A tyrosine on a loop marks this site on the tail terminator of Leucobacter komagatae, beside strands that carry leucine and isoleucine side chains. The binder is a helical miniprotein of 68 residues. Every structure and binding outcome here is predicted by computation, and none is measured.

Target sequence: MSIRAQLGADLEAALPERKFRVVPHLGAVDRLAKPLVQLEQGTVSPSPGASGLRNVGVRVHVVTHLDGITEAAEDAVDALVLEVLDALESLRYLIVGTATKEVWGDTHLSYVIETDTLTRKVQP

Starting binder sequence: SEEDEELSEEEIERILRRLMANRGRVAEMFKGVVDLGELSDEEFYRVFYDMARRMPRAFRRFVRKFNQ

Here is the predicted structure of the unmutated complex.
Amino acid sequence: MSIRAQLGADLEAALPERKFRVVPHLGAVDRLAKPLVQLEQGTVSPSPGASGLRNVGVRVHVVTHLDGITEAAEDAVDALVLEVLDALESLRYLIVGTATKEVWGDTHLSYVIETDTLTRKVQP
Amino acid sequence: SEEDEELSEEEIERILRRLMANRGRVAEMFKGVVDLGELSDEEFYRVFYDMARRMPRAFRRFVRKFNQ
């Protein structure tokens, strides 16, 4: 099971049931009925200390169903992102970094959360 | 102010000594993701030293989960 698939399953289990849709890959976002969490493997690098390990960076995209720029929408987006951050931090193996505000596809208020963990090299 | 973005070498060494003293608990945190039990002490130190240097703020949060 890929780290994206494992993280996706663990994150979905840690989030409130039925509140978020979690997809372990990037994809097109058209219309949303509820917040979407997409996982992107952003970096893979050797771990300098151990030849059998790699550092894996996963970018967690929180794409909200909210559009438009109002104080209420901003507050709602910020609250949703905090829920995702709390769930990610509950995963003991995950190193959770910065959440940065973005606009997905010019239409959706969103955040990207940088996360890191370790994985074992695939043997030849 | 107490959580500087960077960690001093002295602070990193102090944290890593604690993690190494509790390798079993650290390895349990990664259970199901990667098996850290086969790492030598040197490898273990280097892996987490690298994390502390590359992402000190996130590393502090990770250490907090470990319950410093």

That tyrosine is the target's Tyr93. At the start, the binder's Phe30 and Val33 rest against it, while the binder's second and third helices reach the target's Leu118 and Ile95. Each trial is compared with the parent sequence, the best design up to that point.

## Trial 1: position 33

The valine 33 to arginine mutant should bind the target less avidly than the parent sequence. Val33, in the loop after the binder's first helix, packs against the target's Tyr93. With arginine there, no reliable bound arrangement emerges. A long, charged side chain probably fits poorly where a compact, nonpolar one meets the ring.

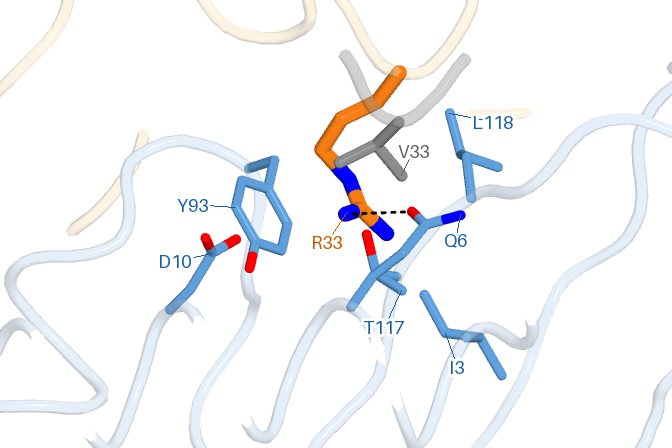
Valine 33 to arginine near the target's Ile3, Tyr93 and Leu118, with the old side chain gray, the new one orange and target residues blue. Here and below, any dashes link polar atoms that lie close in one sampled model; a bond that most other predictions lack is treated as absent in the text.

## Trial 2: position 33

When valine 33 to glycine goes into the binder, predicted affinity falls. The complex again cannot be placed with confidence. Glycine removes the side chain that meets the target's Tyr93 and may also loosen the loop, so this position seems to need some bulk.

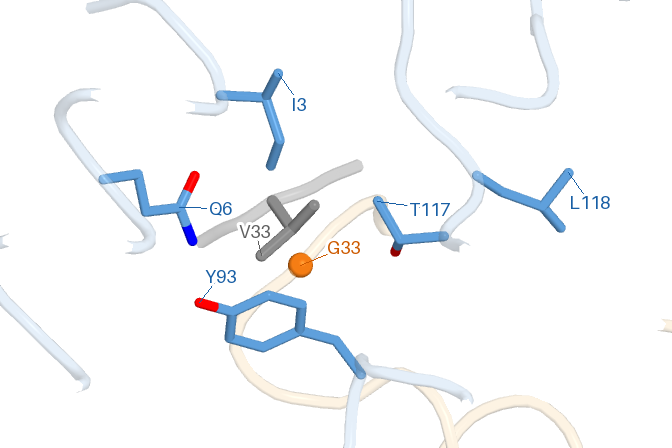
Valine 33 to glycine, with the target's Ile3, Tyr93 and Leu118.

## Trial 3: positions 33 and 50

Together, valine 33 to threonine and aspartate 50 to asparagine reduce predicted binding. The binder's Thr33 keeps the target's Tyr93, reaches its Ile3 and hydrogen bonds to its Leu118 backbone. In the binder's second helix, Asn50 still touches the target's Pro48 but lacks the aspartate's hydrogen bond to the target's Asn55. This trial cannot assign the decline to either swap.

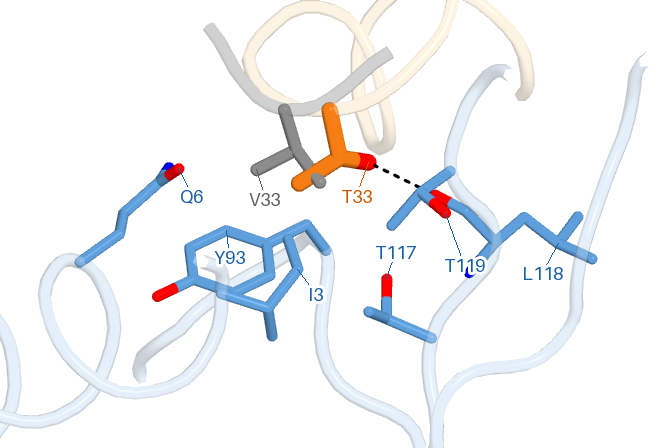
Valine 33 to threonine, with the target's Ile3, Tyr93 and Leu118.

## Trial 4: positions 28 and 43

The variant with glutamate 28 to glutamine and glutamate 43 to arginine is expected to bind about the same. Position 28, in the binder's first helix, goes from no lasting contact to grazing the target's Arg92. Position 43, in the second helix, trades packing on the target's Gly49 and Ala50 for a hydrogen bond to the Ala50 backbone. Both positions appear tolerant, though opposing effects could cancel.

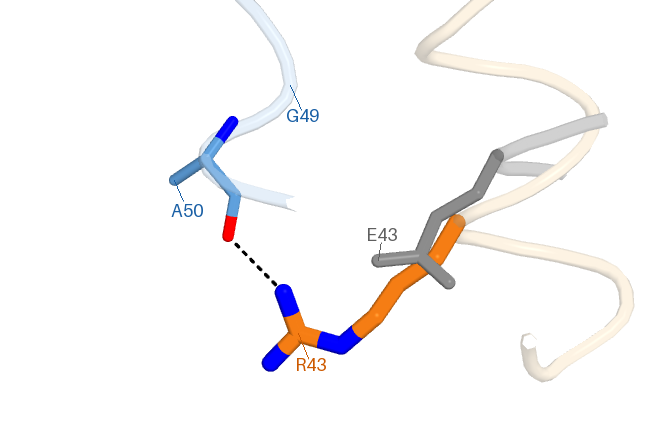
Glutamate 43 to arginine, with the target's Gly49 and Ala50.

## Trial 5: positions 51 and 62

The mutant carrying methionine 51 to phenylalanine and phenylalanine 62 to arginine should bind far less avidly. In the parent sequence, Met51 of the second helix and Phe62 of the third both cover the target's Ile95, and Met51 also meets its Leu118. The variant has no dependable docking position. A rigid ring could crowd this nonpolar patch, or a charge could disrupt it, and the pairing leaves both possibilities open.

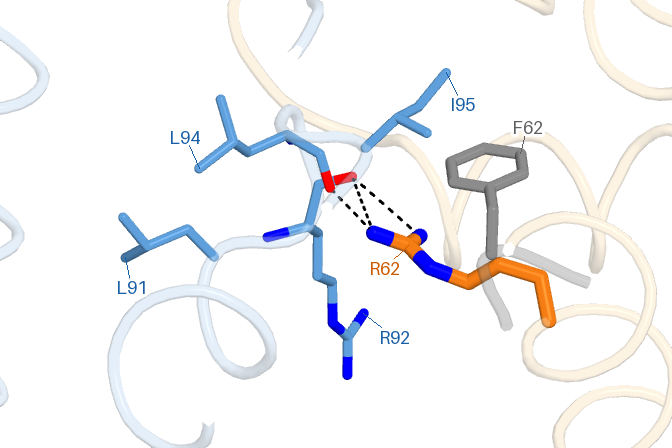
Phenylalanine 62 to arginine, with the target's Leu91, Arg92, Leu94 and Ile95.

## Trial 6: position 36

With leucine 36 to tyrosine in the binder, predicted affinity falls sharply. This loop leucine only brushes the target's Leu53 and Leu118, yet its replacement leaves the binding arrangement uncertain. The larger, more polar tyrosine may not fit the space, or may disturb the loop itself.

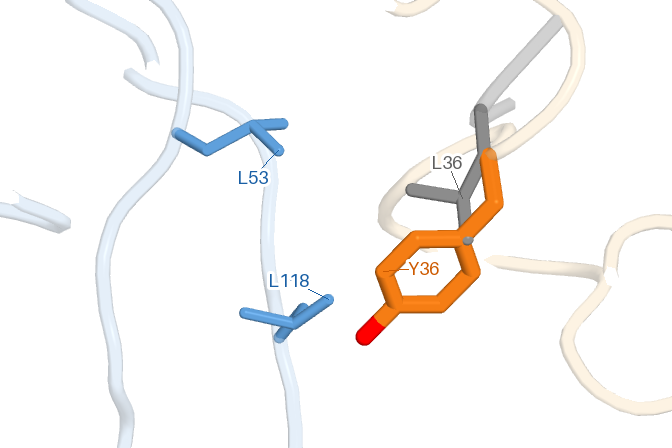
Leucine 36 to tyrosine, laid onto the earlier design's pose beside the target's Leu53 and Leu118.

## Trial 7: positions 32 and 54

In combination, glycine 32 to proline and arginine 54 to asparagine greatly boost predicted binding. The binder's Gly32 makes a backbone hydrogen bond to the target's Gln6, whereas Pro32 packs against its Tyr93. In the second helix, Asn54 gives up the arginine's contact with the target's Asn55. The binder's Val33, Val34 and Leu36 also gain packing on the target's Ile3, Leu53 and Leu118, respectively.

Proline may stiffen the loop while offering the tyrosine a nonpolar face, but neither swap is tested alone. Both are carried into the new parent sequence.

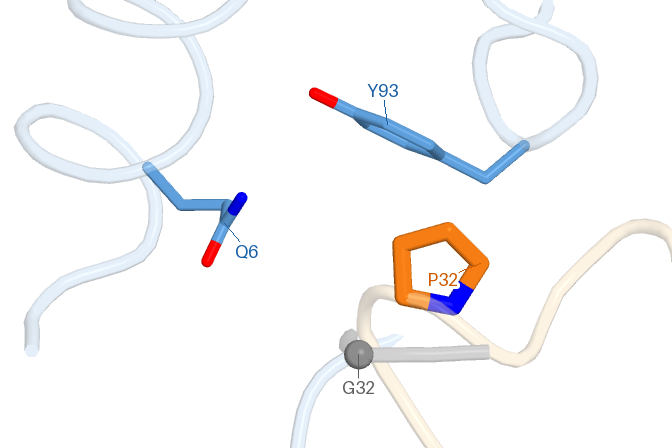
Glycine 32 to proline, with the target's Gln6 and Tyr93.

## Trial 8: positions 28 and 33

The variant with glutamate 28 to aspartate and valine 33 to threonine is predicted to bind worse. The binder's Asp28 comes only into glancing contact with the target's Arg92. Its Thr33 retains valine's packing on the target's Ile3 and Tyr93 and adds hydrogen bonds to Thr117 and the Leu118 backbone. The added bonds bring the pair no net benefit.

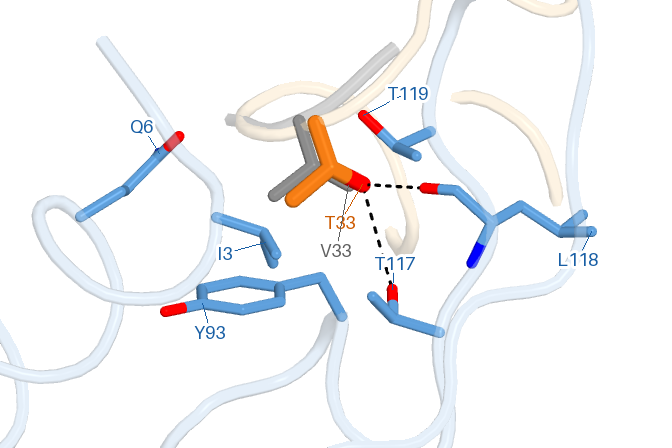
Valine 33 to threonine, with the target's Ile3, Tyr93, Thr117 and Leu118.

## Trial 9: position 33

The valine 33 to threonine mutant should bind less avidly than the parent sequence. The same hydrogen bonds form, so this swap alone could account for the previous result. Farther away, the binder's Met51 shifts from the target's Ile95 to its Leu118, and the binder's Met55 leaves the target's Asp116. Threonine resembles valine in shape, but its new bonds may not repay the cost of taking a hydroxyl out of water.

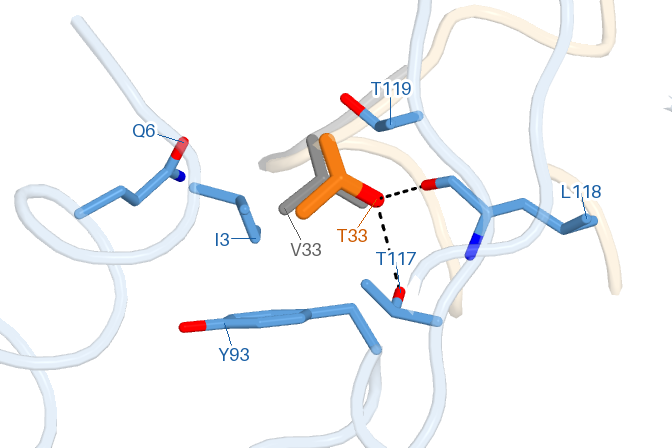
Valine 33 to threonine, with the target's Tyr93, Thr117 and Leu118.

## Trial 10: positions 18 and 55

When arginine 18 to glutamate and methionine 55 to arginine go into the binder, predicted affinity falls. Position 18, in the first helix, has no persistent target contact either way. In the loop after the second helix, Arg55 keeps methionine's packing on the target's Asn55 and Asp116 and adds a salt bridge to that aspartate. The binder's Met51 meanwhile loses the target's Ile95.

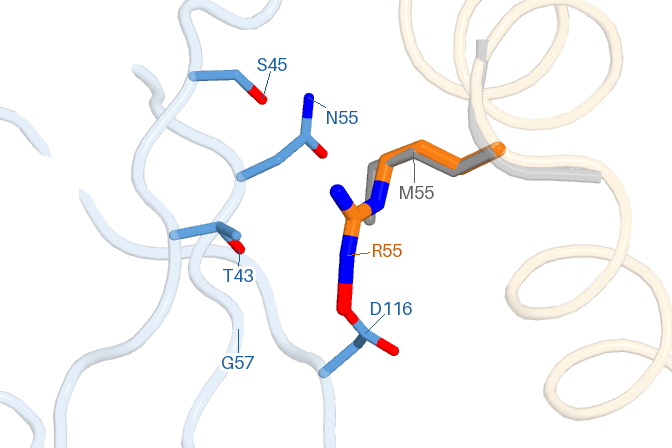
Methionine 55 to arginine, with the target's Asn55 and Asp116.

## Trial 11: position 55

On its own, methionine 55 to arginine reduces predicted binding, so the swap at position 18 is not needed to explain the last result. The binder's Arg55 again forms the salt bridge with the target's Asp116, but of methionine's packing it keeps only that on the target's Asn55. Charged groups are well solvated apart, so pairing them here may gain little.

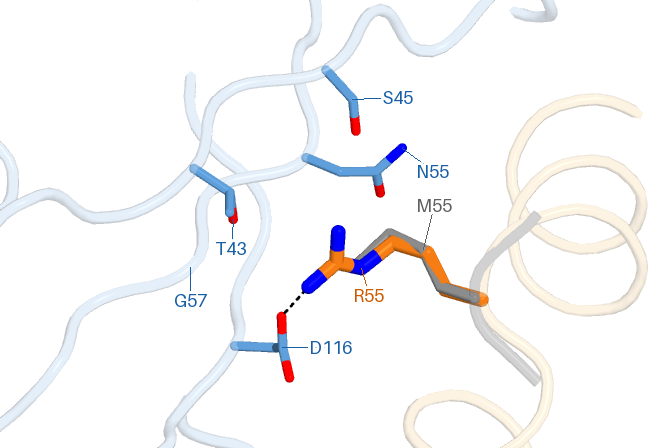
Methionine 55 to arginine, with the target's Ser45, Asn55 and Asp116.

## Trial 12: position 58

The alanine 58 to valine variant is expected to bind better. Ala58, in the binder's third helix, touches the target's Asp116, and valine keeps that contact while reaching the target's Ile95. The binder's Met51 and Met55 lose their contacts with Ile95 and Asp116, respectively. The branched side chain plausibly fills this space more snugly. Val58 joins the parent sequence.

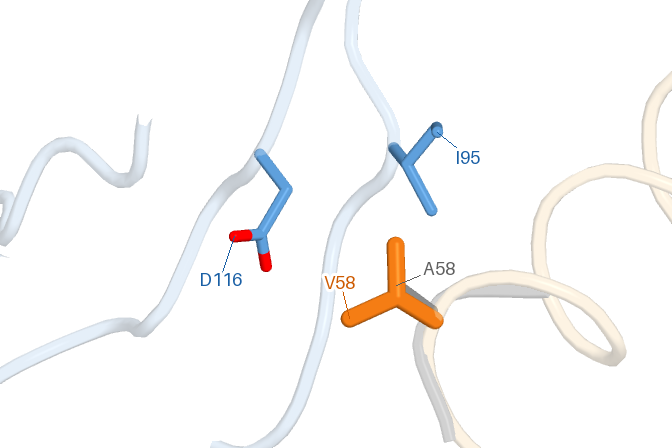
Alanine 58 to valine, with the target's Ile95 and Asp116.

## Trial 13: position 33

The valine 33 to threonine mutant should bind about as well as the new parent sequence. Threonine again keeps the target's Ile3 and Tyr93 and hydrogen bonds to its Thr117 and Leu118. The earlier penalty is absent, perhaps because Val58 steadies the interface, but the swap offers no advantage and is not kept.

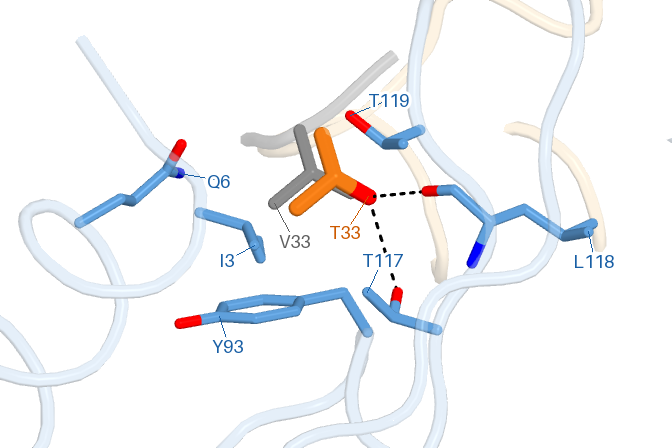
Valine 33 to threonine, with the target's Ile3, Tyr93, Thr117 and Leu118.

## Trial 14: position 28

With glutamate 28 to aspartate in the binder, predicted affinity holds. Glutamate has no stable target contact, and aspartate merely skims the target's Arg92. Shortening an acidic side chain at the rim seems to matter little.

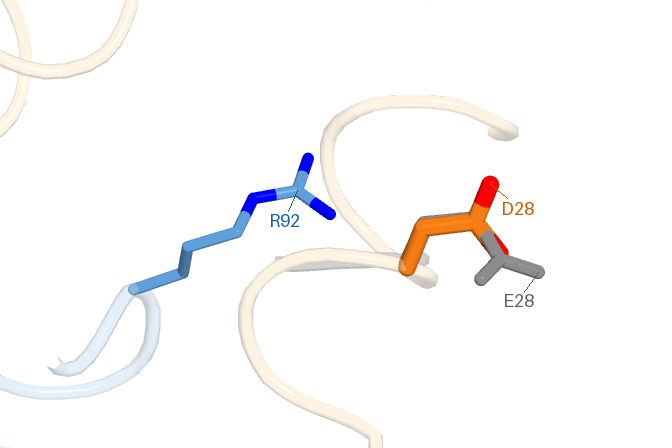
Glutamate 28 to aspartate, with the target's Arg92.

## Trial 15: position 50

In this binder, aspartate 50 to asparagine leaves predicted binding about the same. The binder's Asp50 now only lightly touches the target's loop from Ser47 to Gly49, while asparagine settles against Pro48. With this parent sequence, the negative charge appears dispensable.

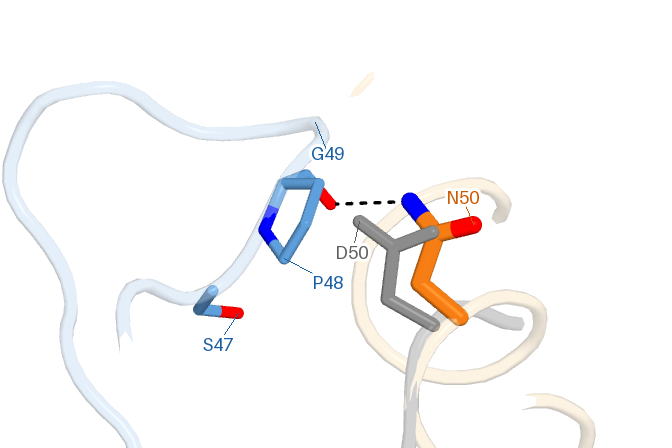
Aspartate 50 to asparagine, with the target's Ser47, Pro48 and Gly49.

## Trial 16: positions 28 and 50

The variant combining glutamate 28 to aspartate and aspartate 50 to asparagine is predicted to bind about the same. The binder's Asp28 grazes the target's Arg92 and its Asn50 rests on the target's Pro48, just as each does alone. Together they reveal no hidden benefit.

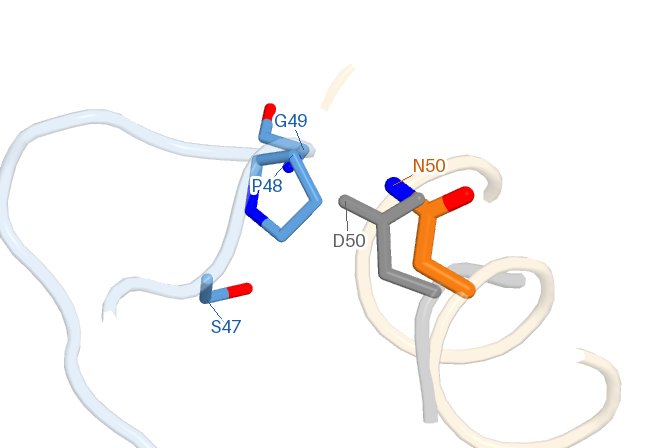
Aspartate 50 to asparagine, beside the target's loop of Ser47, Pro48 and Gly49.

## Trial 17: positions 33 and 55

The mutant with valine 33 to threonine and methionine 55 to arginine should bind much as the parent sequence does. The binder's Thr33 repeats its packing and hydrogen bonds. Its Arg55 keeps methionine's contact with the target's Asn55, adding a hydrogen bond to Ser45 and a salt bridge to Asp116. The contacts do not explain why these additions yield nothing, or why swaps that were costly before Val58 are now tolerated. Neither is kept.

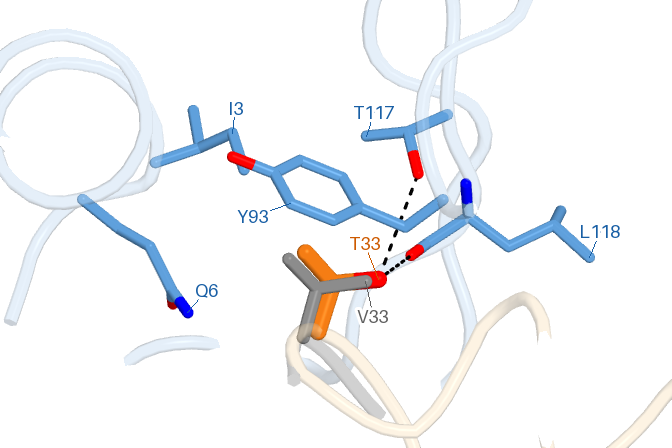
Valine 33 to threonine, with the target's Gln6, Tyr93, Thr117 and Leu118.

## What the predictions favor

The best design comes from trial 12 and carries glycine 32 to proline, arginine 54 to asparagine and alanine 58 to valine. It is predicted to bind far better than the starting binder, with a confidently modelled interface.

Final binder sequence: SEEDEELSEEEIERILRRLMANRGRVAEMFKPVVDLGELSDEEFYRVFYDMARNMPRVFRRFVRKFNQ

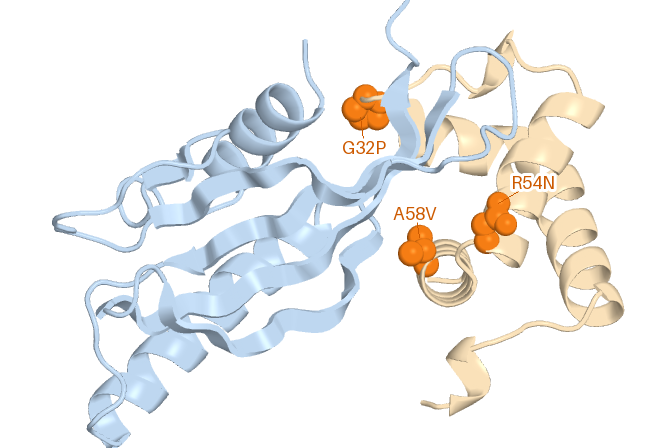
The whole final complex, with the target pale blue, the binder pale orange and the side chains that differ from the start as orange spheres.

The predictions favor close nonpolar packing around the target's Tyr93, Leu118 and Ile95. The binder's Phe30, Pro32 and Val33 surround Tyr93, although proline's benefit is established only together with Asn54. Position 33 suits a compact, branched side chain: threonine at best matches valine, and arginine and glycine fare worse. The binder's Phe30, Val34, Leu36 and Val47 cover Leu118.

At the target's Ile95, the predictions prefer valine to alanine at binder position 58, alongside Phe62 and Arg61. The binder's Met29 pairs its backbone with that of the target's Tyr93, and its Lys65 bonds to the backbone of the target's Glu89, Leu91 and Leu94 and forms a salt bridge with Glu89. No swap tests these polar links. Binder positions 28, 43 and 50 appear to leave some freedom.

The predictions argue against tyrosine at binder position 36 and against combining phenylalanine at 51 with arginine at 62. They give no reward for extra polar bonds from threonine at 33 or arginine at 55, and instead favor well-fitting nonpolar side chains over the target's tyrosine and neighboring strands.